# Nanobody design against a DUF1841 family protein from Betaproteobacteria

Target sequence: MKEYNPESAPEPESWLELDEQERLLLVERYHRLERIKLPNLTMHALFHTIVENQIASNLEPVVGAVERLMKEGLSRHDAVHAVGSVVAEHLFELLKNKPDDDAATTQARYNAAVERLNATSWRGGQR

Starting nanobody, numbered sequentially like the target: QVQLQESGGGLVQAGGSLRLSCAASGNTYSIYFMGWYRQAPGKEREFVAAILNTGPLKYADSVKGRFTISRDNAKNTVYLQMNSLKPEDTAVYYCASLLNGYWGQGTQVTVSS

Predicted starting complex, target first:
Amino acid sequence: MKEYNPESAPEPESWLELDEQERLLLVERYHRLERIKLPNLTMHALFHTIVENQIASNLEPVVGAVERLMKEGLSRHDAVHAVGSVVAEHLFELLKNKPDDDAATTQARYNAAVERLNATSWRGGQR
Amino acid sequence: QVQLQESGGGLVQAGGSLRLSCAASGNTYSIYFMGWYRQAPGKEREFVAAILNTGPLKYADSVKGRFTISRDNAKNTVYLQMNSLKPEDTAVYYCASLLNGYWGQGTQVTVSS
């Protein structure tokens, strides 16, 4: 894969064959070339890449949420960012609290947060 | 599904050092966020350290300056270097893929006085 564009879902097999560093660099490169100023480009690209990994791995709550958000009027890029905000919140909640849940419970909590996303509240919460 | 296997535990005298390893295997959509937790007998599991694929993220206050988390992304392996060990560091140490909720089986660390 030579180039990444968030408006076009990467081919899952091609995406997953890249190593993690290569995926991160492709996402960083897109945001840099599009002249998007970000206070922490690397962290932004990390959350974005995690969401693309989830989509390529067919994590159905994420795939479904991206499709739903786009039907509600978000671009694919904005839909990926909306899910990325849930990843970021999930990560920082885990760091503040002792995780005492098994994998299924942890996954269910993440899935529920992703399923609660909607385009109206996402747009209203934009900085 | 990710499988995590810890190794490197054992018995060590206070003031000594150990290096724990966590090898990740299997397929998953991400192992970007990894961490170490520990559980002493009769106590709750507690956070030790966390790392992103880009570098260390956080340490528990009780281990700052003594423990170092690192990773080798080519090997999908996370390390915990534990220096200046104290008897209160005695615990089963667990590796975790925190976003996905996968845990290893744990490795015993025993620090004798």

All structures and binding outcomes here are computer predictions, not measurements.

## Round 1

The binder receives K to H at position 58, in CDR2, and L to F at positions 98 and 99, in CDR3. K58 hydrogen-bonds to the backbone of target L95, and L98 rests against target L94. L99 contacts target I50 and H90, with a backbone hydrogen bond to the latter.

With these mutations, predicted binding is weaker than for the starting design. The variant has no reliable placement on the target. Two adjacent rings may crowd the helices that the leucines fit against.

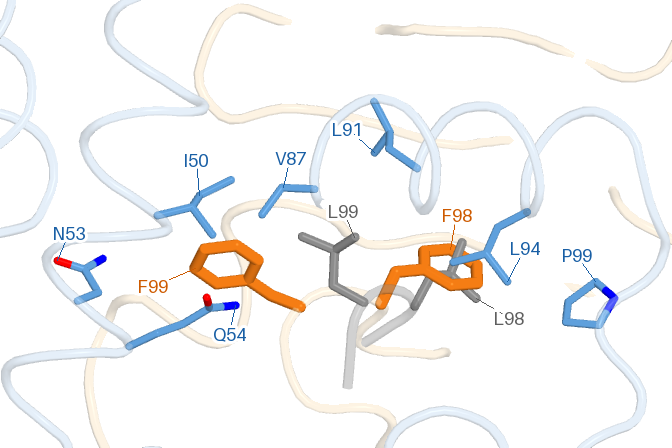
L to F at binder positions 98 and 99, overlaid on the earlier pose near target I50, V87, L91 and L94, with old side chains gray, new ones orange and target residues blue. The close-ups each come from a single predicted structure, whose polar contacts are dashed; the text follows the consensus of the predictions, so the two can differ.

## Round 2

The mutations are L to V at position 52, in CDR2, and L to T at position 98. Binder L52 lies against target M43 and L46, and L98 against target L94.

Taken as a pair, they are predicted to disfavor binding. No dependable pose emerges. Both replacements are shorter and threonine is polar, so hydrophobic contact is plausibly lost.

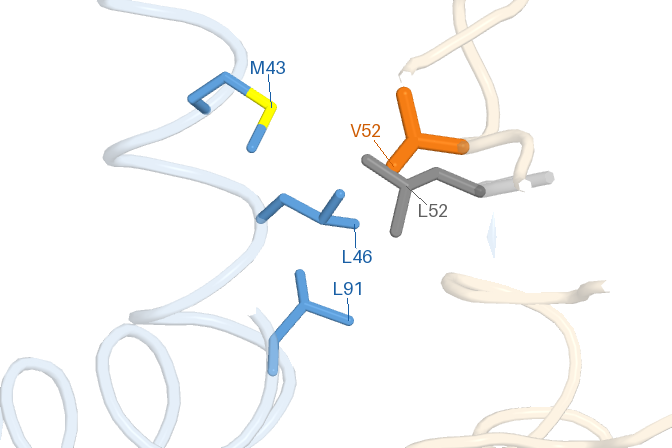
L to V at binder position 52, with target M43, L46 and L91.

## Round 3

This round combines A to E at position 50, L to F at position 57 and L to Y at position 99. In CDR2, A50 grazes target L95, while L57 meets target L91 and L95. Binder L99 sits against target I50 and H90.

The mutant's predicted binding is diminished. Its pose is uncertain, but a carboxylate beside a target leucine could be costly, as could two bulky rings.

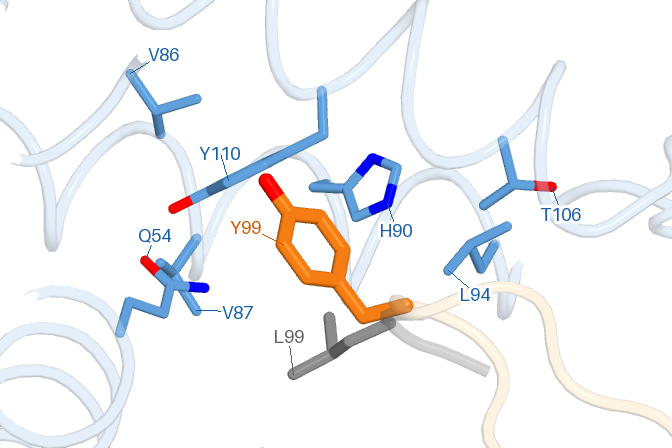
L to Y at binder position 99, overlaid on the earlier pose near target Q54, V87, H90 and Y110.

## Round 4

The binder takes S to I at position 30, in CDR1, and A to V at position 50. S30 has no consistent target contact, and A50 only brushes target L95.

The bottom line is poorer predicted binding. The variant finds no convincing pose, and such sparse original contacts do not explain why.

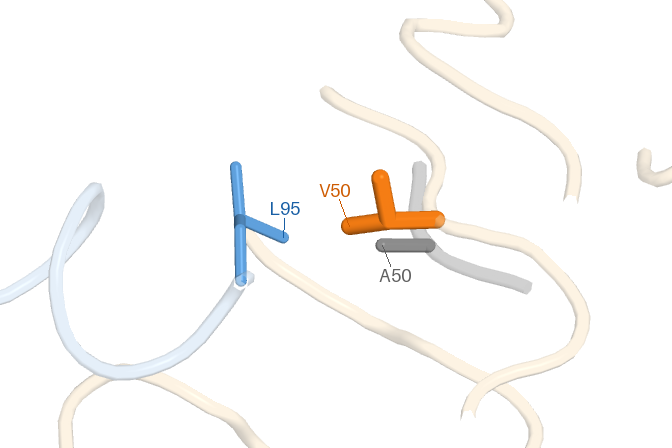
A to V at binder position 50, with target L95.

## Round 5

Two CDR2 neighbors change: N to D at position 53 and T to S at position 54. N53 lightly contacts target E20 and L46, and T54 skims target L24 and T42.

The pair seems to hurt predicted binding. The complex is not reliably modelled, though repulsion between the new aspartate and target E20 is a reasonable suspect.

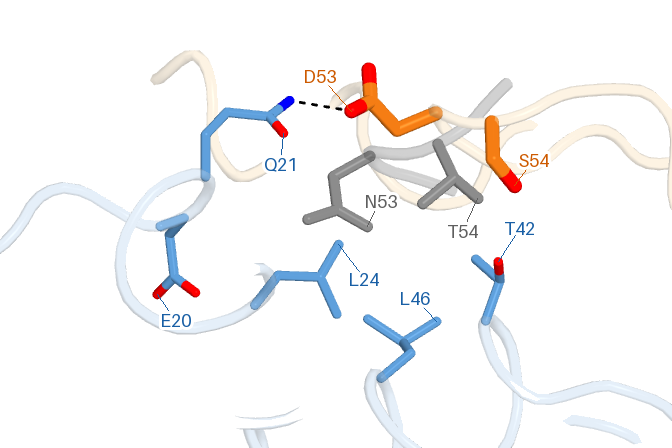
N to D at binder position 53 and T to S at position 54, with target E20, L24, T42 and L46.

## Round 6

CDR1 receives Y to D at position 29 and Y to I at position 32. Y29 lies along target N53, Q54, S57 and L59. Y32 hydrogen-bonds to target E20 and also contacts target L46, T49 and I50.

Predicted affinity turns out about the same, and the starting design remains the best design so far. D29 forms a salt bridge with target R23 but sits near the like-charged target E20, effects that may offset each other. I32 keeps contact with target E20, L46 and I50, suggesting that an aliphatic side chain can serve here without the hydrogen bond.

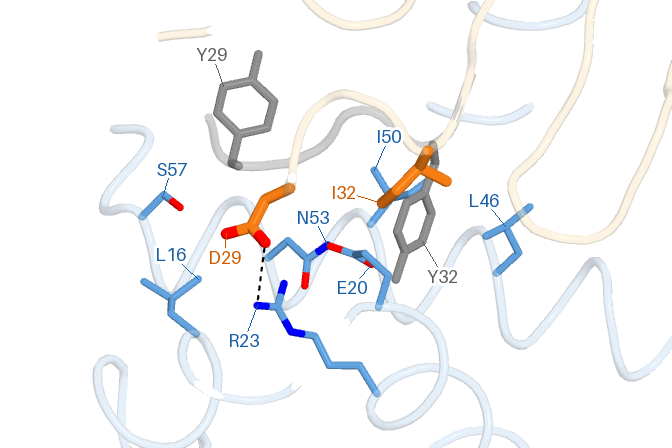
Y to D at binder position 29 and Y to I at position 32, with target E20, R23, L46 and I50.

## Round 7

The mutations are A to L at position 50, N to M at position 53 and L to Y at position 99. A50 has marginal contact with target L95, as N53 does with target E20 and L46. L99 engages target I50 and H90.

With all three in place, modelled binding is weaker than for the best design so far. No trustworthy pose results. Every replacement adds bulk, which may keep the loops from settling against the target.

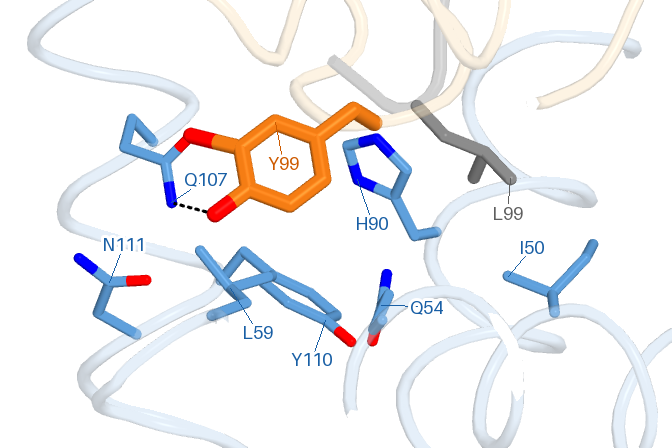
L to Y at binder position 99, with target I50, Q54, H90 and Y110.

## Round 8

The binder takes Y to L at position 29, L to S at position 52 and L to Y at position 99. Y29 covers target N53, Q54, S57 and L59, L52 meets target M43 and L46, and L99 meets target I50 and H90.

Together, these appear to disfavor binding in the prediction. The pose is unresolved. Serine probably gives up hydrophobic contact, and every variant with a ring at position 99 has fared worse, although none tests that change alone.

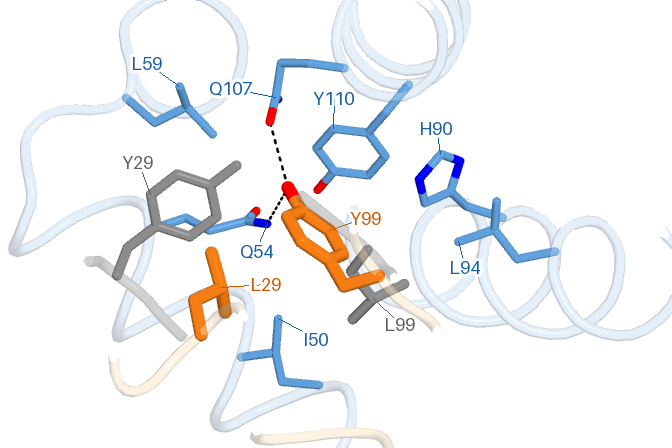
L to Y at binder position 99 and Y to L at position 29, with target I50, Q54, L59 and H90.

## Round 9

This round pairs F to A at position 33, in CDR1, with N to E at position 100, in CDR3. F33 presses against target L91 and L94, while N100 grazes target A103, T106 and Q107.

Predicted binding is greatly enhanced, and this becomes the best design so far. A33 only brushes target L91, which binder L98 now contacts. The backbone of E100 and binder Y102 both hydrogen-bond to target Q107, and binder T54 settles against target T42.

Removing the ring may let neighboring loops seat more closely. The glutamate's bond uses its backbone, so it does not show a need for negative charge, and neither mutation can take sole credit.

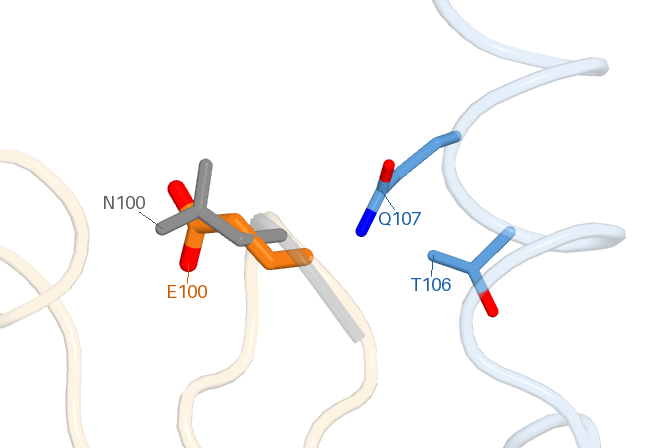
N to E at binder position 100, with target T106 and Q107.

## Round 10

The new design receives Y to D at position 29, L to R at position 57 and G to D at position 101. Y29 now only skims target E20, N53 and S57. L57 lies against target F92 and L95, and CDR3's G101 grazes target D102, A103 and T106.

The result is much poorer predicted binding. No credible pose is found. Arginine brings charge to a hydrophobic patch, and binder D101 may be repelled by the target's nearby aspartates.

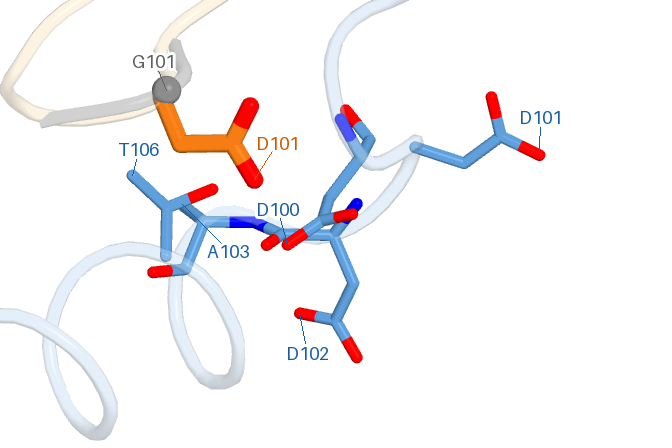
G to D at binder position 101, overlaid on the earlier pose near target D100, D101, D102, A103 and T106.

## Round 11

The mutations are T to I at position 28, Y to F at position 32 and E to N at position 100. T28, in CDR1, makes no lasting target contact. Y32 hydrogen-bonds to target E20 and N53 and touches target I50, while E100's backbone bonds to target Q107.

The set seems to hurt predicted binding severely. The variant cannot be placed with confidence. Reverting position 100 may undo part of the round 9 gain, but the lost tyrosine hydroxyl and the new isoleucine confound that reading.

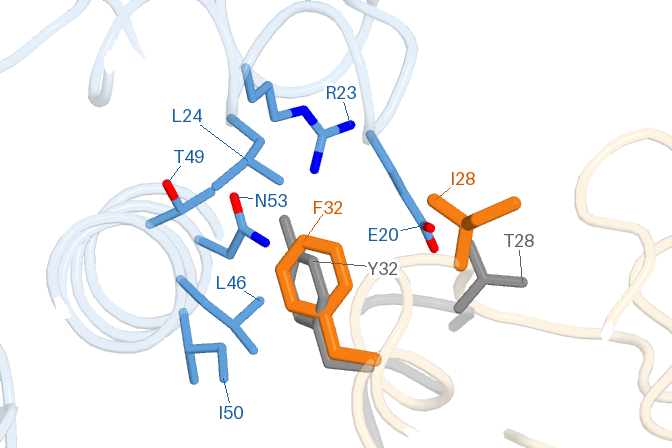
Y to F at binder position 32 and T to I at position 28, with target E20, L46, I50 and N53.

## Round 12

CDR1 takes Y to R at position 29 and Y to L at position 32. Y29 has faint contact with target E20, N53 and S57, while Y32 hydrogen-bonds to target E20 and N53 and meets target I50.

Computed affinity turns out far lower. There is no reliable pose to interpret. Arginine could be repelled by target R23, which paired with aspartate at this position in round 6, but the two mutations cannot be separated.

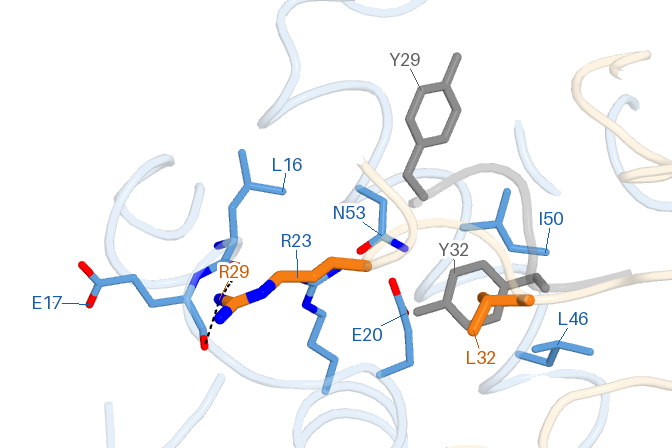
Y to R at binder position 29 and Y to L at position 32, with target E20, R23, L46 and I50.

## Round 13

This round combines I to R at position 31, N to G at position 53 and L to I at position 98. I31, in CDR1, has no regular target contact, N53 brushes target E20, and L98 rests on target L91.

With these mutations, predicted binding is stronger, giving a new best design so far. R31 forms a salt bridge with target E20, G53 grazes target Q21 and L46, and I98 spans target L91, L94 and L95. Binder L52 also reaches target L91. Binder Y32 exchanges its earlier hydrogen bonds for one to the backbone of target E20, leaving target N53 and meeting target T49. Charge pairing and broader hydrophobic contact may both contribute.

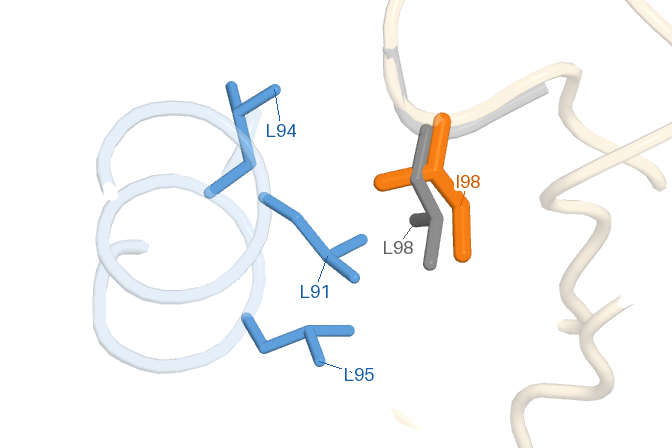
L to I at binder position 98, with target L91, L94 and L95.

## Round 14

The binder receives A to Y at position 33, L to F at position 52 and I to F at position 98. A33 skims target L91, L52 contacts target M43, L46 and L91, and I98 covers target L91, L94 and L95.

Taken together, they are predicted to disfavor binding strongly. No well-defined pose remains. All three positions border target L91, so three added rings probably overfill that space.

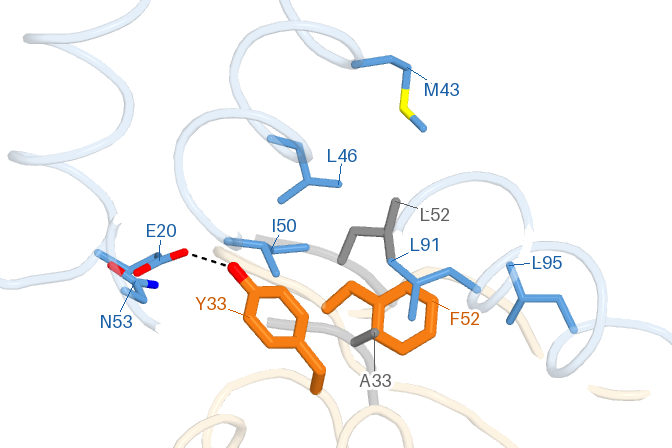
L to F at binder position 52 and A to Y at position 33, with target M43, L46, L91 and L95.

## Round 15

The mutations are Y to K at position 32 and Y to S at position 102, in CDR3. Y32 bonds to the backbone of target E20 and lies against it and target L46, T49 and I50. Y102 contacts target A103 and hydrogen-bonds to target Q107.

This mutant's modelled binding is diminished. K32 keeps the same neighbors and forms a salt bridge with target E20, while binder R71 loses its own. S102 only grazes target A103, and binder E100 also loses its bond to target Q107. Losing both bonds to Q107 may outweigh the new contacts of binder Y29 with target L59 and binder S30 with target I50.

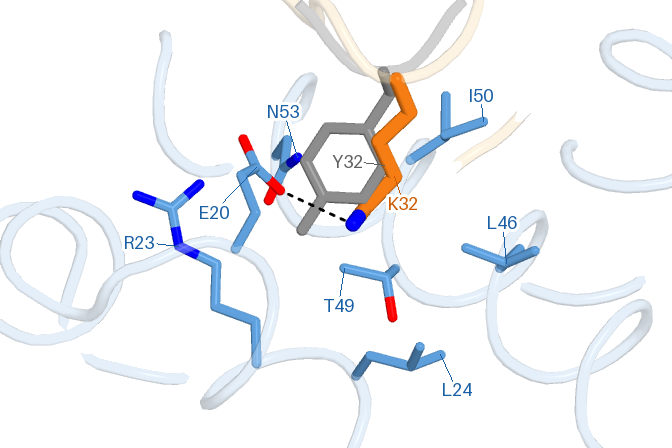
Y to K at binder position 32, with target E20, L46, T49 and I50.

## Round 16

This round pairs Y to L at position 32 with G to I at position 55, in CDR2. Y32 contacts target E20, L46, T49 and I50 and bonds to E20's backbone. G55 has no persistent target contact.

The bottom line is improved predicted binding, and both mutations are kept. L32 retains all four neighbors without the hydrogen bond, and I55 reaches target T42. Binder S30 gains contact with target I50, binder N73 meets target Q21, and binder K58 bonds to the backbone of target L95. Binder R71 loses its salt bridge with target E20, and binder E44 fits less closely against target K98.

The added nonpolar contact plausibly helps. Leucine at position 32 also appeared in round 12, so that loss likely reflects the accompanying arginine or the different background.

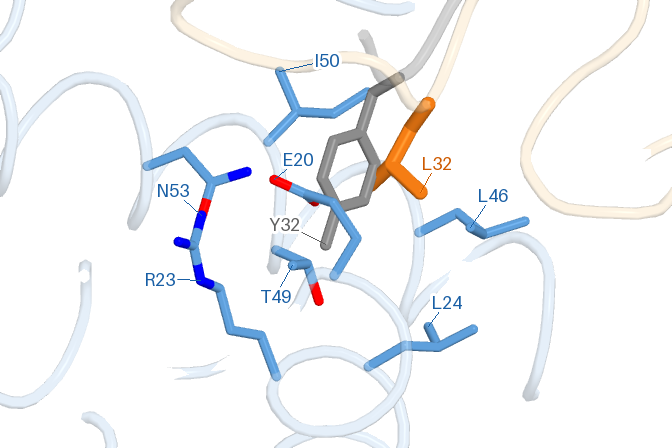
Y to L at binder position 32, with target E20, L46, T49 and I50.

## What this target wants

The round 16 design is the best overall, carrying the mutations from rounds 9, 13 and 16. It has a confidently modelled interface and far better predicted binding than the start.

Final sequence: QVQLQESGGGLVQAGGSLRLSCAASGNTYSRLAMGWYRQAPGKEREFVAAILGTIPLKYADSVKGRFTISRDNAKNTVYLQMNSLKPEDTAVYYCASILEGYWGQGTQVTVSS

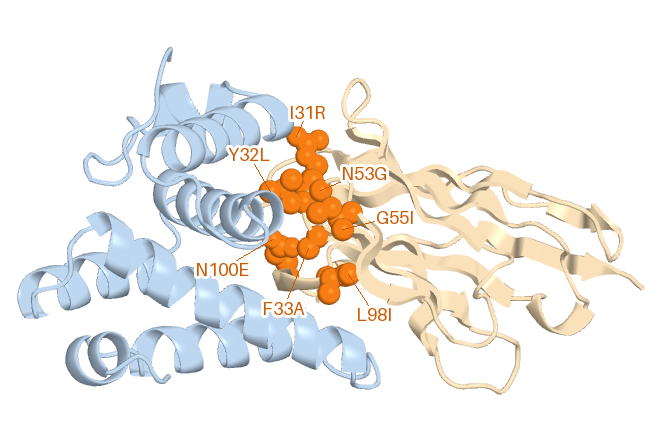
The whole final complex, with the target pale blue, the binder pale orange and side chains that differ from the start as orange spheres.

The predictions favor medium-sized aliphatic side chains against the target's hydrophobic helix faces. Binder L32 and L52 cover the region around target M43, L46, F47 and I50, with I55 extending to target T42. Binder L57 and I98 share target L91 and L95, while L99 meets target I50, V87, H90 and L91. Small residues at binder positions 33, 50 and 53 appear to leave room for this fit.

Around that core, the favored design keeps hydrogen bonds from binder K58 to the backbone of target L95, from L99's backbone to target H90, and from Y102 and E100's backbone to target Q107. Binder Y29 rests on target S57 and L59. The framework contributes too: F47 meets target L95, Y37 and W103 meet target P99, and E44 forms a salt bridge with target K98. Binder R31 is retained, but its salt bridge with target E20 is not among the final contacts.

The predictions argue against rings at binder positions 33, 52, 98 and 99, and against shortening L52 or Y102. They also disfavor charge at positions 50 and 57, and acids at 53 and 101, near the target's own acidic residues. Each of these preferences is inferred from mutations made in combination.